# A nanobody against a SirB1 domain

A phenylalanine on a short strand, between a loop and a helix, marks this site on a SirB1 N-terminal domain-containing protein from Bacteroidota. The binder is a nanobody, and both chains are numbered sequentially, without an antibody scheme.

Target: MWIVATYQYPEIELEKLRQELEQIYYEVWLEFRPELYPLDQIKIINGVIFNKLKFGANTKNFHSPGNSMINVVLESRKGNPITLCVIYMLVAQKLKLPVYGVNLPNLFILTYKDDNHQFYINAFNRGLIFSKQDIENYIHELHLVPQQSFFEPCPAIEIVRRALRNLIMSFEKMGEHAKAEEVKLLLIEISDGGDLGV

Starting binder: QVQLQESGGGLVQAGGSLRLSCAASGSISKSYGVGWYRQAPGKQRELVAHSSTLGLIDYADSVKGRFTISRDNAKNTVYLQMNSLKPEDTAVYYCNAYRLSAKSGLLQYWGQGTQVTVSS

Modelled complex:
Amino acid sequence: MWIVATYQYPEIELEKLRQELEQIYYEVWLEFRPELYPLDQIKIINGVIFNKLKFGANTKNFHSPGNSMINVVLESRKGNPITLCVIYMLVAQKLKLPVYGVNLPNLFILTYKDDNHQFYINAFNRGLIFSKQDIENYIHELHLVPQQSFFEPCPAIEIVRRALRNLIMSFEKMGEHAKAEEVKLLLIEISDGGDLGV
Amino acid sequence: QVQLQESGGGLVQAGGSLRLSCAASGSISKSYGVGWYRQAPGKQRELVAHSSTLGLIDYADSVKGRFTISRDNAKNTVYLQMNSLKPEDTAVYYCNAYRLSAKSGLLQYWGQGTQVTVSS
């Protein structure tokens, strides 16, 4: 959980980031009812995050590096699939909900998975809920062979890697080659020796 | 391609009922989520009723208990039954259909809208 925030910011900025995330958690907690079925719990979280707090997709600047920077997203309330999923996931996990990232080709989403239930949450599209069959149809539309990893929670380190790749692409598209190279070096460090990011 | 066309709007007195229909020009299988939205003058478009791709139904608090969303897949049609109408229900009502897609994550279709006016 902490790993994603730690790689992006100095320690003082991390405390400010934590306080902002805590406020989002508190807003959700005020409306949250732990006795409800999982789908109803997710509907409450969606209502607070996307309706009350106005988090959403950045439709004006799709390739802005700010979409990949959690501190910018928390201020602007606009992000990309990764940053919106990370914010959602961190809040849900603080509520003790089994919400994890799912690394699809061309799409990053969430899954709610416990022993008895599994469904998918598209944070980029206001938390819309999808079934396993919807994921299968998506994979078939891409002409890909289904793999177990397309349906299962991905490791936290893979979320960080995907966020860094998105940031690299954004900097390169804007001509910020020095910044892109700095992020590439970080990605290499995480990929080659990143088991301690723990 | 799916095209959506709403019908059934009009003028009705408070306490009355209307049934909106949304005809789809393509197949809207059970793999599509469907919904009704409304927009009053000077306000943002808001969700009224939604049936997810899993068949889970959700209503705005302001219409819960009064409105019912349904669909007839054989007729390729989505319905909104509106009972106990109030003047604050006055708006243009829009039909929506969507599915998960590799293109932008979500493929959506919208109708042109039908006016509902509830007089006091």
């Amino acid at each position: 959980m902490w790993i994603v925030a730690t790689y992006q910011y100095p320690e003082i900025e991390l405390e400010k980031l934590r306080q902002e995330l805590e406020q989002i958690y508190y807003e959700v907690w005020l409306e949250f009812r732990p006795e409800l079925y999982p789908l109803d719990q997710i509907k409450i979280i969606n209502g607070v995050i996307f309706n009350k707090l106005k988090f959403g997709a950045n439709t004006k600047n799709f390739h802005s590096p700010g979409n990949s920077m959690i501190n910018v997203v928390l201020e602007s309330r606009k992000g990309n699939p990764i940053t919106l999923c990370v914010i959602y996931m961190l809040v849900a996990q603080k509520l003790k909900l089994p919400v994890y990232g799912v690394n699809l080709p061309n799409l990053f989403i969430l899954t709610y998975k416990d022993d008895n239930h599994q469904f998918y949450i598209n944070a980029f599209n206001r938390g819309l809920i999808f079934s396993k069959q919807d994921i299968e149809n998506y994979i078939h539309e891409l002409h890909l062979v289904p793999q177990q990893s397309f349906f299962e929670p991905c490791p936290a380190i893979e979320i960080v890697r995907r966020a860094l790749r998105n940031l690299i692409m954004s900097f390169e598209k804007m001509g910020e080659h020095a910044k892109a190279e700095e992020v590439k070096l970080l990605l290499i460090e995480i990929s080659d020796g990143g088991d301690l990011g723990v | 391609q799916v095209q959506l066309q709403e019908s059934g709007g009009g003028l009705v007195q408070a306490g009355g009922s209307l049934r909106l229909s949304c005809a789809a020009s393509g197949s809207i299988s059970k793999s599509y989520g469907v919904g009704w939205y409304r927009q009053a003058p000077g306000k943002q478009r808001e969700l009224v009723a939604h049936s997810s791709t899993l068949g889970l139904i959700d209503y705005a608090d302001s219409v819960k208990g009064r409105f019912t969303i349904s669909r007839d897949n054989a007729k390729n049609t989505v319905y909104l039954q509106m009972n106990s109408l109030k003047p604050e229900d006055t708006a243009v009502y829009y039909c929506n259909a969507y599915r998960l897609s590799a293109k932008s994550g979500l493929l959506q279709y919208w109708g042109q809208g039908t006016q509902v006016t509830v007089s006091s």

Every structure here is a model, and every verdict on binding is computed rather than measured. Each variant is made from the template, the best design so far, and compared with it.

## The central strand and neighbouring helices

Q: Will T53K+L106Q let the binder engage the target more strongly?

A: No, far less strongly, by prediction. In the template, T53 in CDR2 rests on target F130 and hydrogen-bonds to D134, while L106 in CDR3 lies against target N125 and L128. The variant has no reliable pose. Lysine could suit an aspartate's charge but may be too long here, and either change could be responsible.

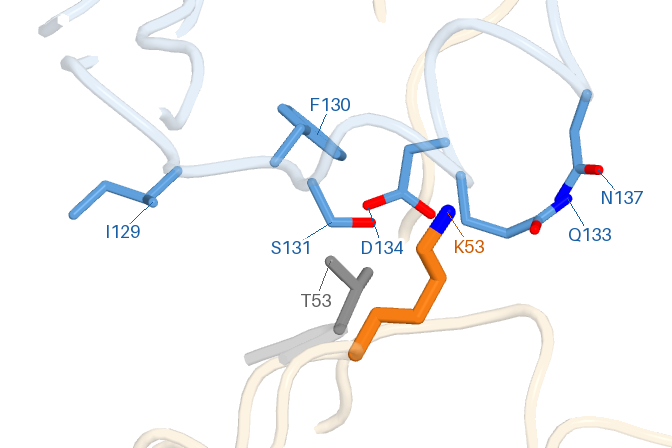
T53K on the template's pose near target F130 and D134, with the old side chain gray, the new one orange and target residues blue. Only one of the repeated predictions is pictured each time, with dashes for its possible hydrogen bonds; the discussion ignores those that don't recur across predictions.

Q: Imagine a binder differing from the template only by I57D+R99N. How would its affinity compare?

A: Its predicted affinity is far lower. I57 in CDR2 only grazes target K43, but R99 in CDR3 forms a salt bridge with target E141. Short, neutral asparagine cannot replace that bridge, which may help explain why the model finds no convincing placement.

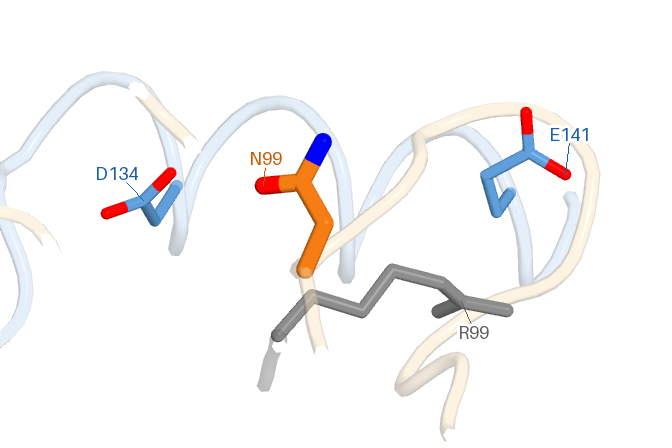
R99N beside target D134 and E141.

Q: Is S101T+L106E an upgrade?

A: No, it is a large predicted downgrade. S101 in CDR3 only brushes target Y138 and E141. Putting a charge where L106 covers target L128 seems the costlier change, though the uncertain pose leaves that open.

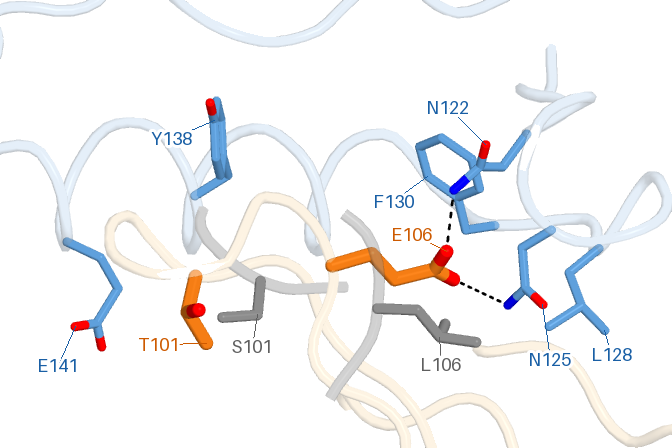
L106E and S101T with target N125, L128, Y138 and E141.

Q: Is L56M+A102V beneficial, detrimental or neutral?

A: Strongly detrimental in the prediction. L56 in CDR2 hardly meets target L39. A102 in CDR3 sits against target Y138 and L142, its backbone hydrogen-bonded to E141. Branched valine may crowd that helix, but there is no dependable pose to confirm it.

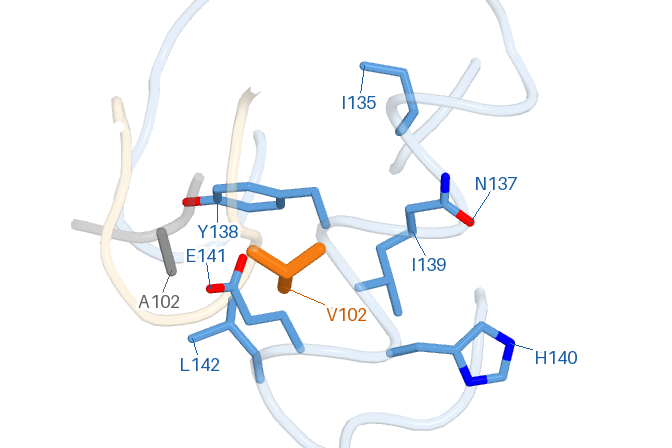
A102V on the template's pose near target Y138, E141 and L142.

## CDR3 and the target's loops

Q: Will A102S+Q108E strengthen the binder's hold?

A: Yes, a stronger hold is predicted. S102 stays against target Y138 and L142, without the backbone bond to E141. Q108 in CDR3 has no steady partner, whereas E108 forms a salt bridge with target R126, the likelier source of the gain. Both changes enter the template.

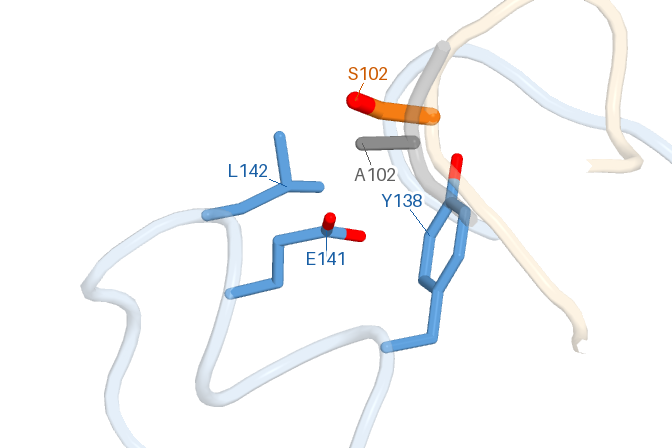
A102S beside target Y138, E141 and L142.

Q: Suppose the template receives only G105T+L106N. What happens to affinity?

A: It is expected to fall sharply, and the pose becomes unreliable. G105 in CDR3 skims target L107, N122 and N125, where threonine may not fit. Asparagine at binder position 106 also offers less nonpolar surface to target L128.

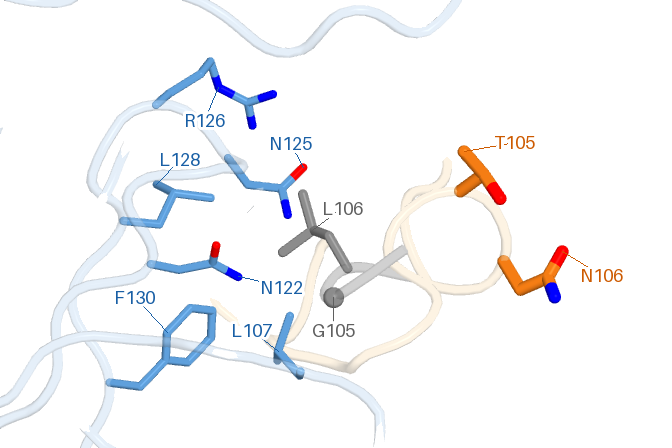
L106N and G105T on the template's pose near target N122, N125 and L128.

Q: Does L54G+S102G improve on the template?

A: Yes, it is a predicted upgrade. L54 in CDR2 gives up its packing on target I129, F130 and S131, and G54 bonds to S131 through its backbone. G102 only grazes the target around Y138.

The pose shifts. Framework Y37 now hydrogen-bonds to target R126, while H50 in CDR2 meets target L128 and bonds to the I129 backbone. Binder T53 and Y98 leave target F130, and T53 loses a bond to the I129 backbone. Removing side chains apparently lets the binder settle differently. Both glycines carry forward.

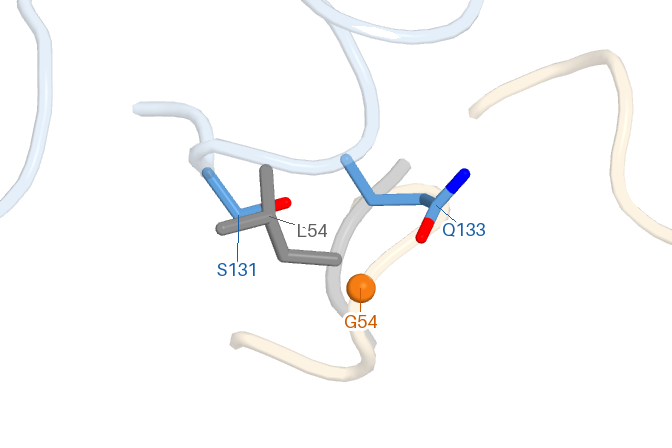
L54G near target S131 and Q133, with the old binder laid onto the new pose.

Q: Which label fits S104G+E108D: beneficial, detrimental or neutral?

A: Detrimental, as modelled. G104 in CDR3 keeps serine's backbone bond to target N125. D108 loses the salt bridge to target R126, probably because aspartate is one carbon shorter. Binder Y37 also releases R126, and the L106 backbone releases N125.

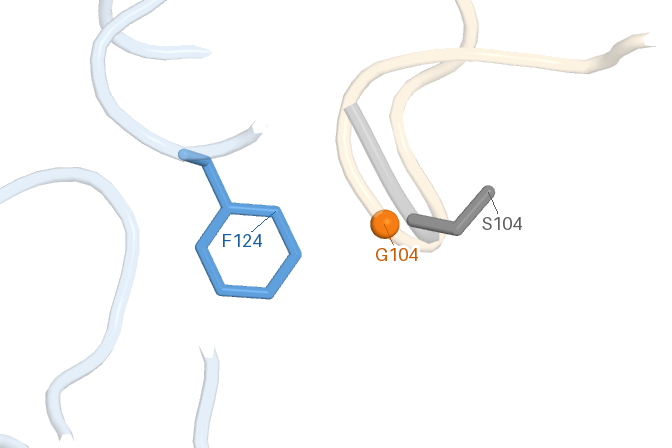
S104G beside target F124.

## CDR2 and its surroundings

Q: Will S31G+S52E make the binder engage more strongly?

A: No, much weaker engagement is predicted, with no trustworthy pose. S31 in CDR1 only skims target N137, and S52 in CDR2 hydrogen-bonds to target S131. Glutamate would plausibly crowd that spot and bring negative charge near target D134.

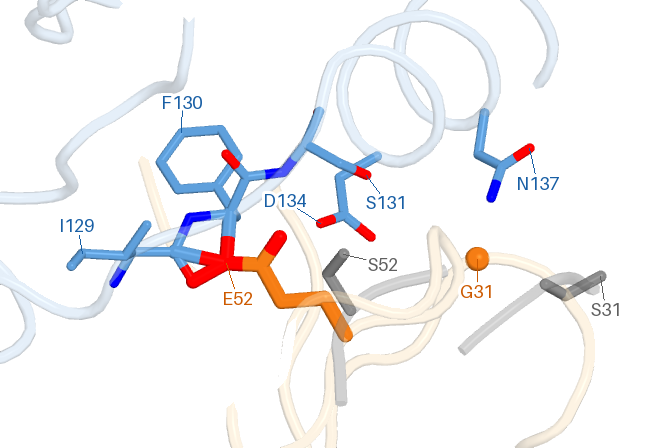
S52E and S31G with target F130, S131, D134 and N137.

Q: Imagine the template with only S52A+Y98F. How does affinity compare?

A: Predicted affinity is higher. Each change removes a hydroxyl. Position 52 trades its bond to target S131 for packing on F130, and position 98 in CDR3 moves from target L128 onto F130. Nonpolar cover for that ring probably helps, though neither change is tested alone.

The backbone bond to target S131 passes from binder G54 to T53. The gain comes despite binder D58 approaching the like-charged target D40 and binder L106 losing its backbone bond to N125. This variant becomes the template.

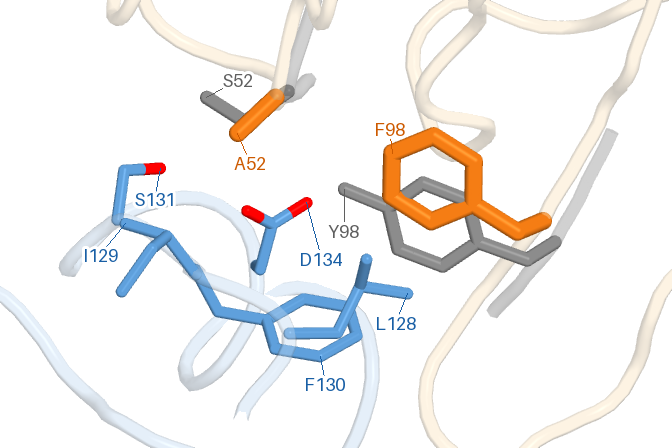
S52A and Y98F with target L128, F130 and S131.

Q: Is A52I+G54A a step up?

A: No, the model marks it a long step down. I52 packs on target I129 instead of F130, and A54, like glycine, hardly reaches target S131. Binder T53 gains a bond to S131, but hydrogen bonds from Y37 to target R126, H50 to I129 and the T53 backbone to D134 disappear. The added bulk may unseat CDR2.

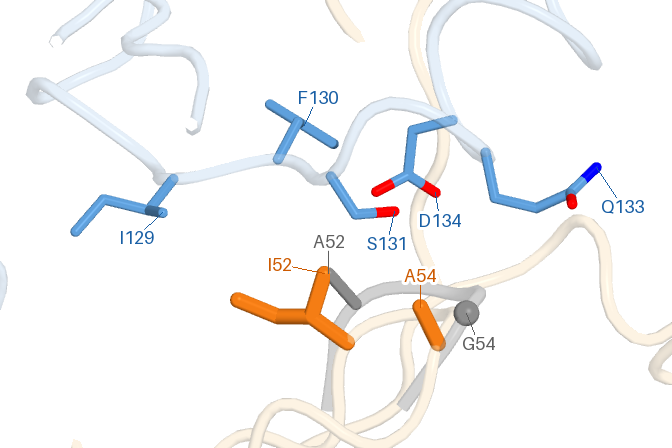
A52I and G54A with target I129, F130 and S131.

Q: Would you label S31N+L106T beneficial, detrimental or neutral?

A: Neutral, by prediction, so the template stands. N31 lies against target N137 as serine does. T106 gives up leucine's packing on target L128 and F130 but hydrogen-bonds to N122 and N125, which may compensate. Binder F98 picks up target L128, while L56 leaves I129 and framework D61 loses its bridge to K43.

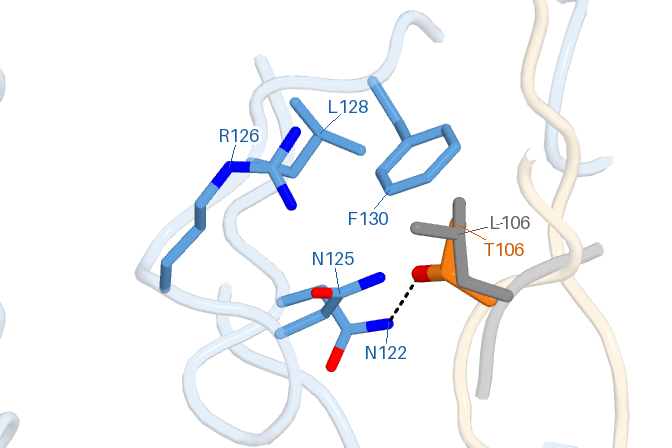
L106T with target N122, N125, L128 and F130.

## The edges of the strand

Q: Will L56R+G105E tighten the binder's grip?

A: No, the predicted grip is far weaker. By now L56 lies on target I129 and S131, and the G105 backbone bonds to target N122. Long, charged side chains seem ill suited to either spot, and no credible pose emerges.

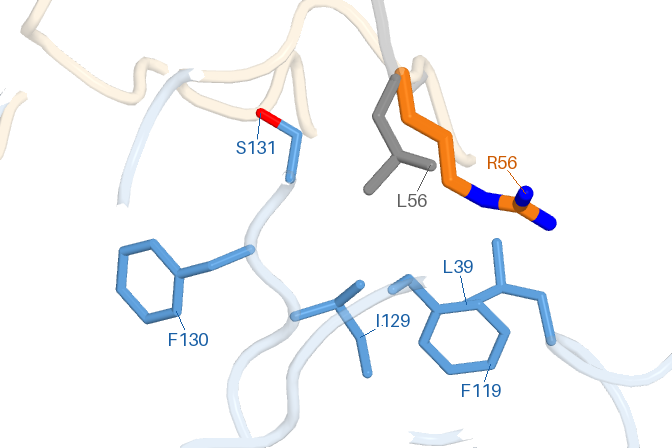
L56R on the template's pose near target F119, I129 and S131.

Q: If only H50F+G54S separates a variant from the template, how does its affinity compare?

A: It is expected to be much lower. F50 still touches target I129, but its ring cannot make histidine's hydrogen bond to that backbone. S54 gains a bond to target S131, while neighbouring T53 loses its backbone bonds to target S131 and D134. One new bond apparently does not repay these losses.

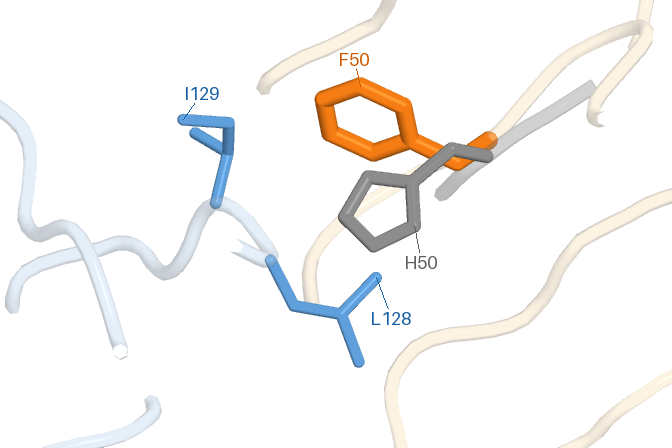
H50F beside target L128 and I129.

Q: Is S31G+L56D an upgrade?

A: No, it is a steep predicted downgrade. G31 retains only a faint contact with target N137. D56 gives up packing on target I129 and S131, perhaps because a carboxylate suits this largely nonpolar surface poorly. Binder T53 loosens from target D134 and D58 stops packing on L39, although F98 gains L128.

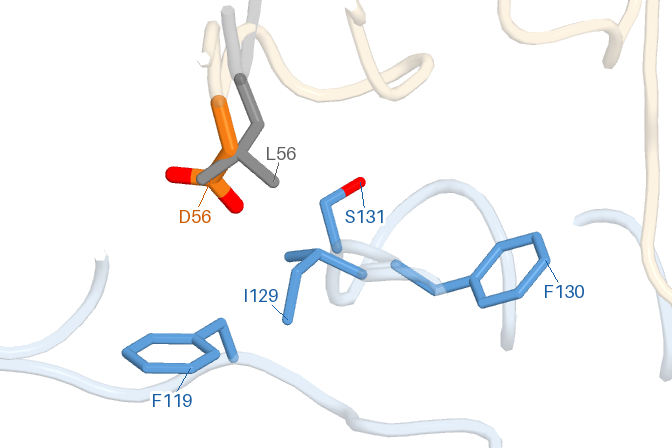
L56D with target F119, I129, F130 and S131.

## What this target wants

The best design carries S52A+L54G+Y98F+A102G+Q108E. It is predicted to bind far better than the start, with a confidently modelled interface.

Final binder: QVQLQESGGGLVQAGGSLRLSCAASGSISKSYGVGWYRQAPGKQRELVAHSATGGLIDYADSVKGRFTISRDNAKNTVYLQMNSLKPEDTAVYYCNAFRLSGKSGLLEYWGQGTQVTVSS

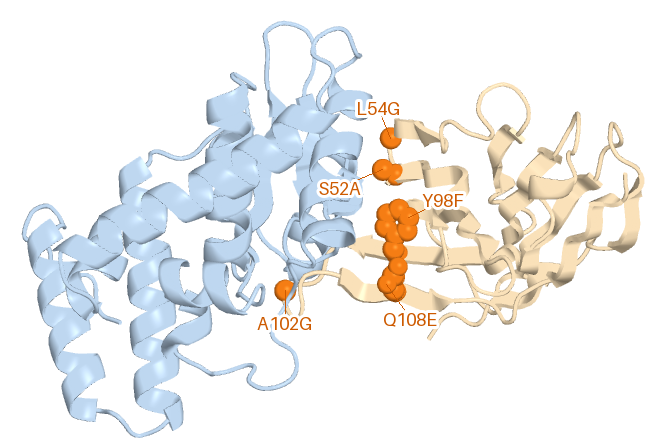
The final complex, target pale blue and binder pale orange, with side chains that differ from the start as orange spheres.

Because changes come in pairs, individual preferences are inferences. The predictions favor nonpolar cover for target F130 from binder A52, F98, L100 and L106, with L56 on target I129. Threonine at 106 appears tolerable. Around this patch they favor hydrogen bonds from binder H50 to the target I129 backbone and from T53 to S131, D134 and N137.

At the rim, they favor opposite charges with enough reach: binder E108, assisted by Y37, to target R126; R99 to E141; D58 and D61 to K43; and K64 to D40.

They favor keeping binder positions 52, 54, 102 and 105 small, with alanine at 52 and glycine at the others. They weigh against bulk there, charge at 56 or 106, shorter side chains at 99 or 108, and changes that cost H50 or T53 their hydrogen bonds.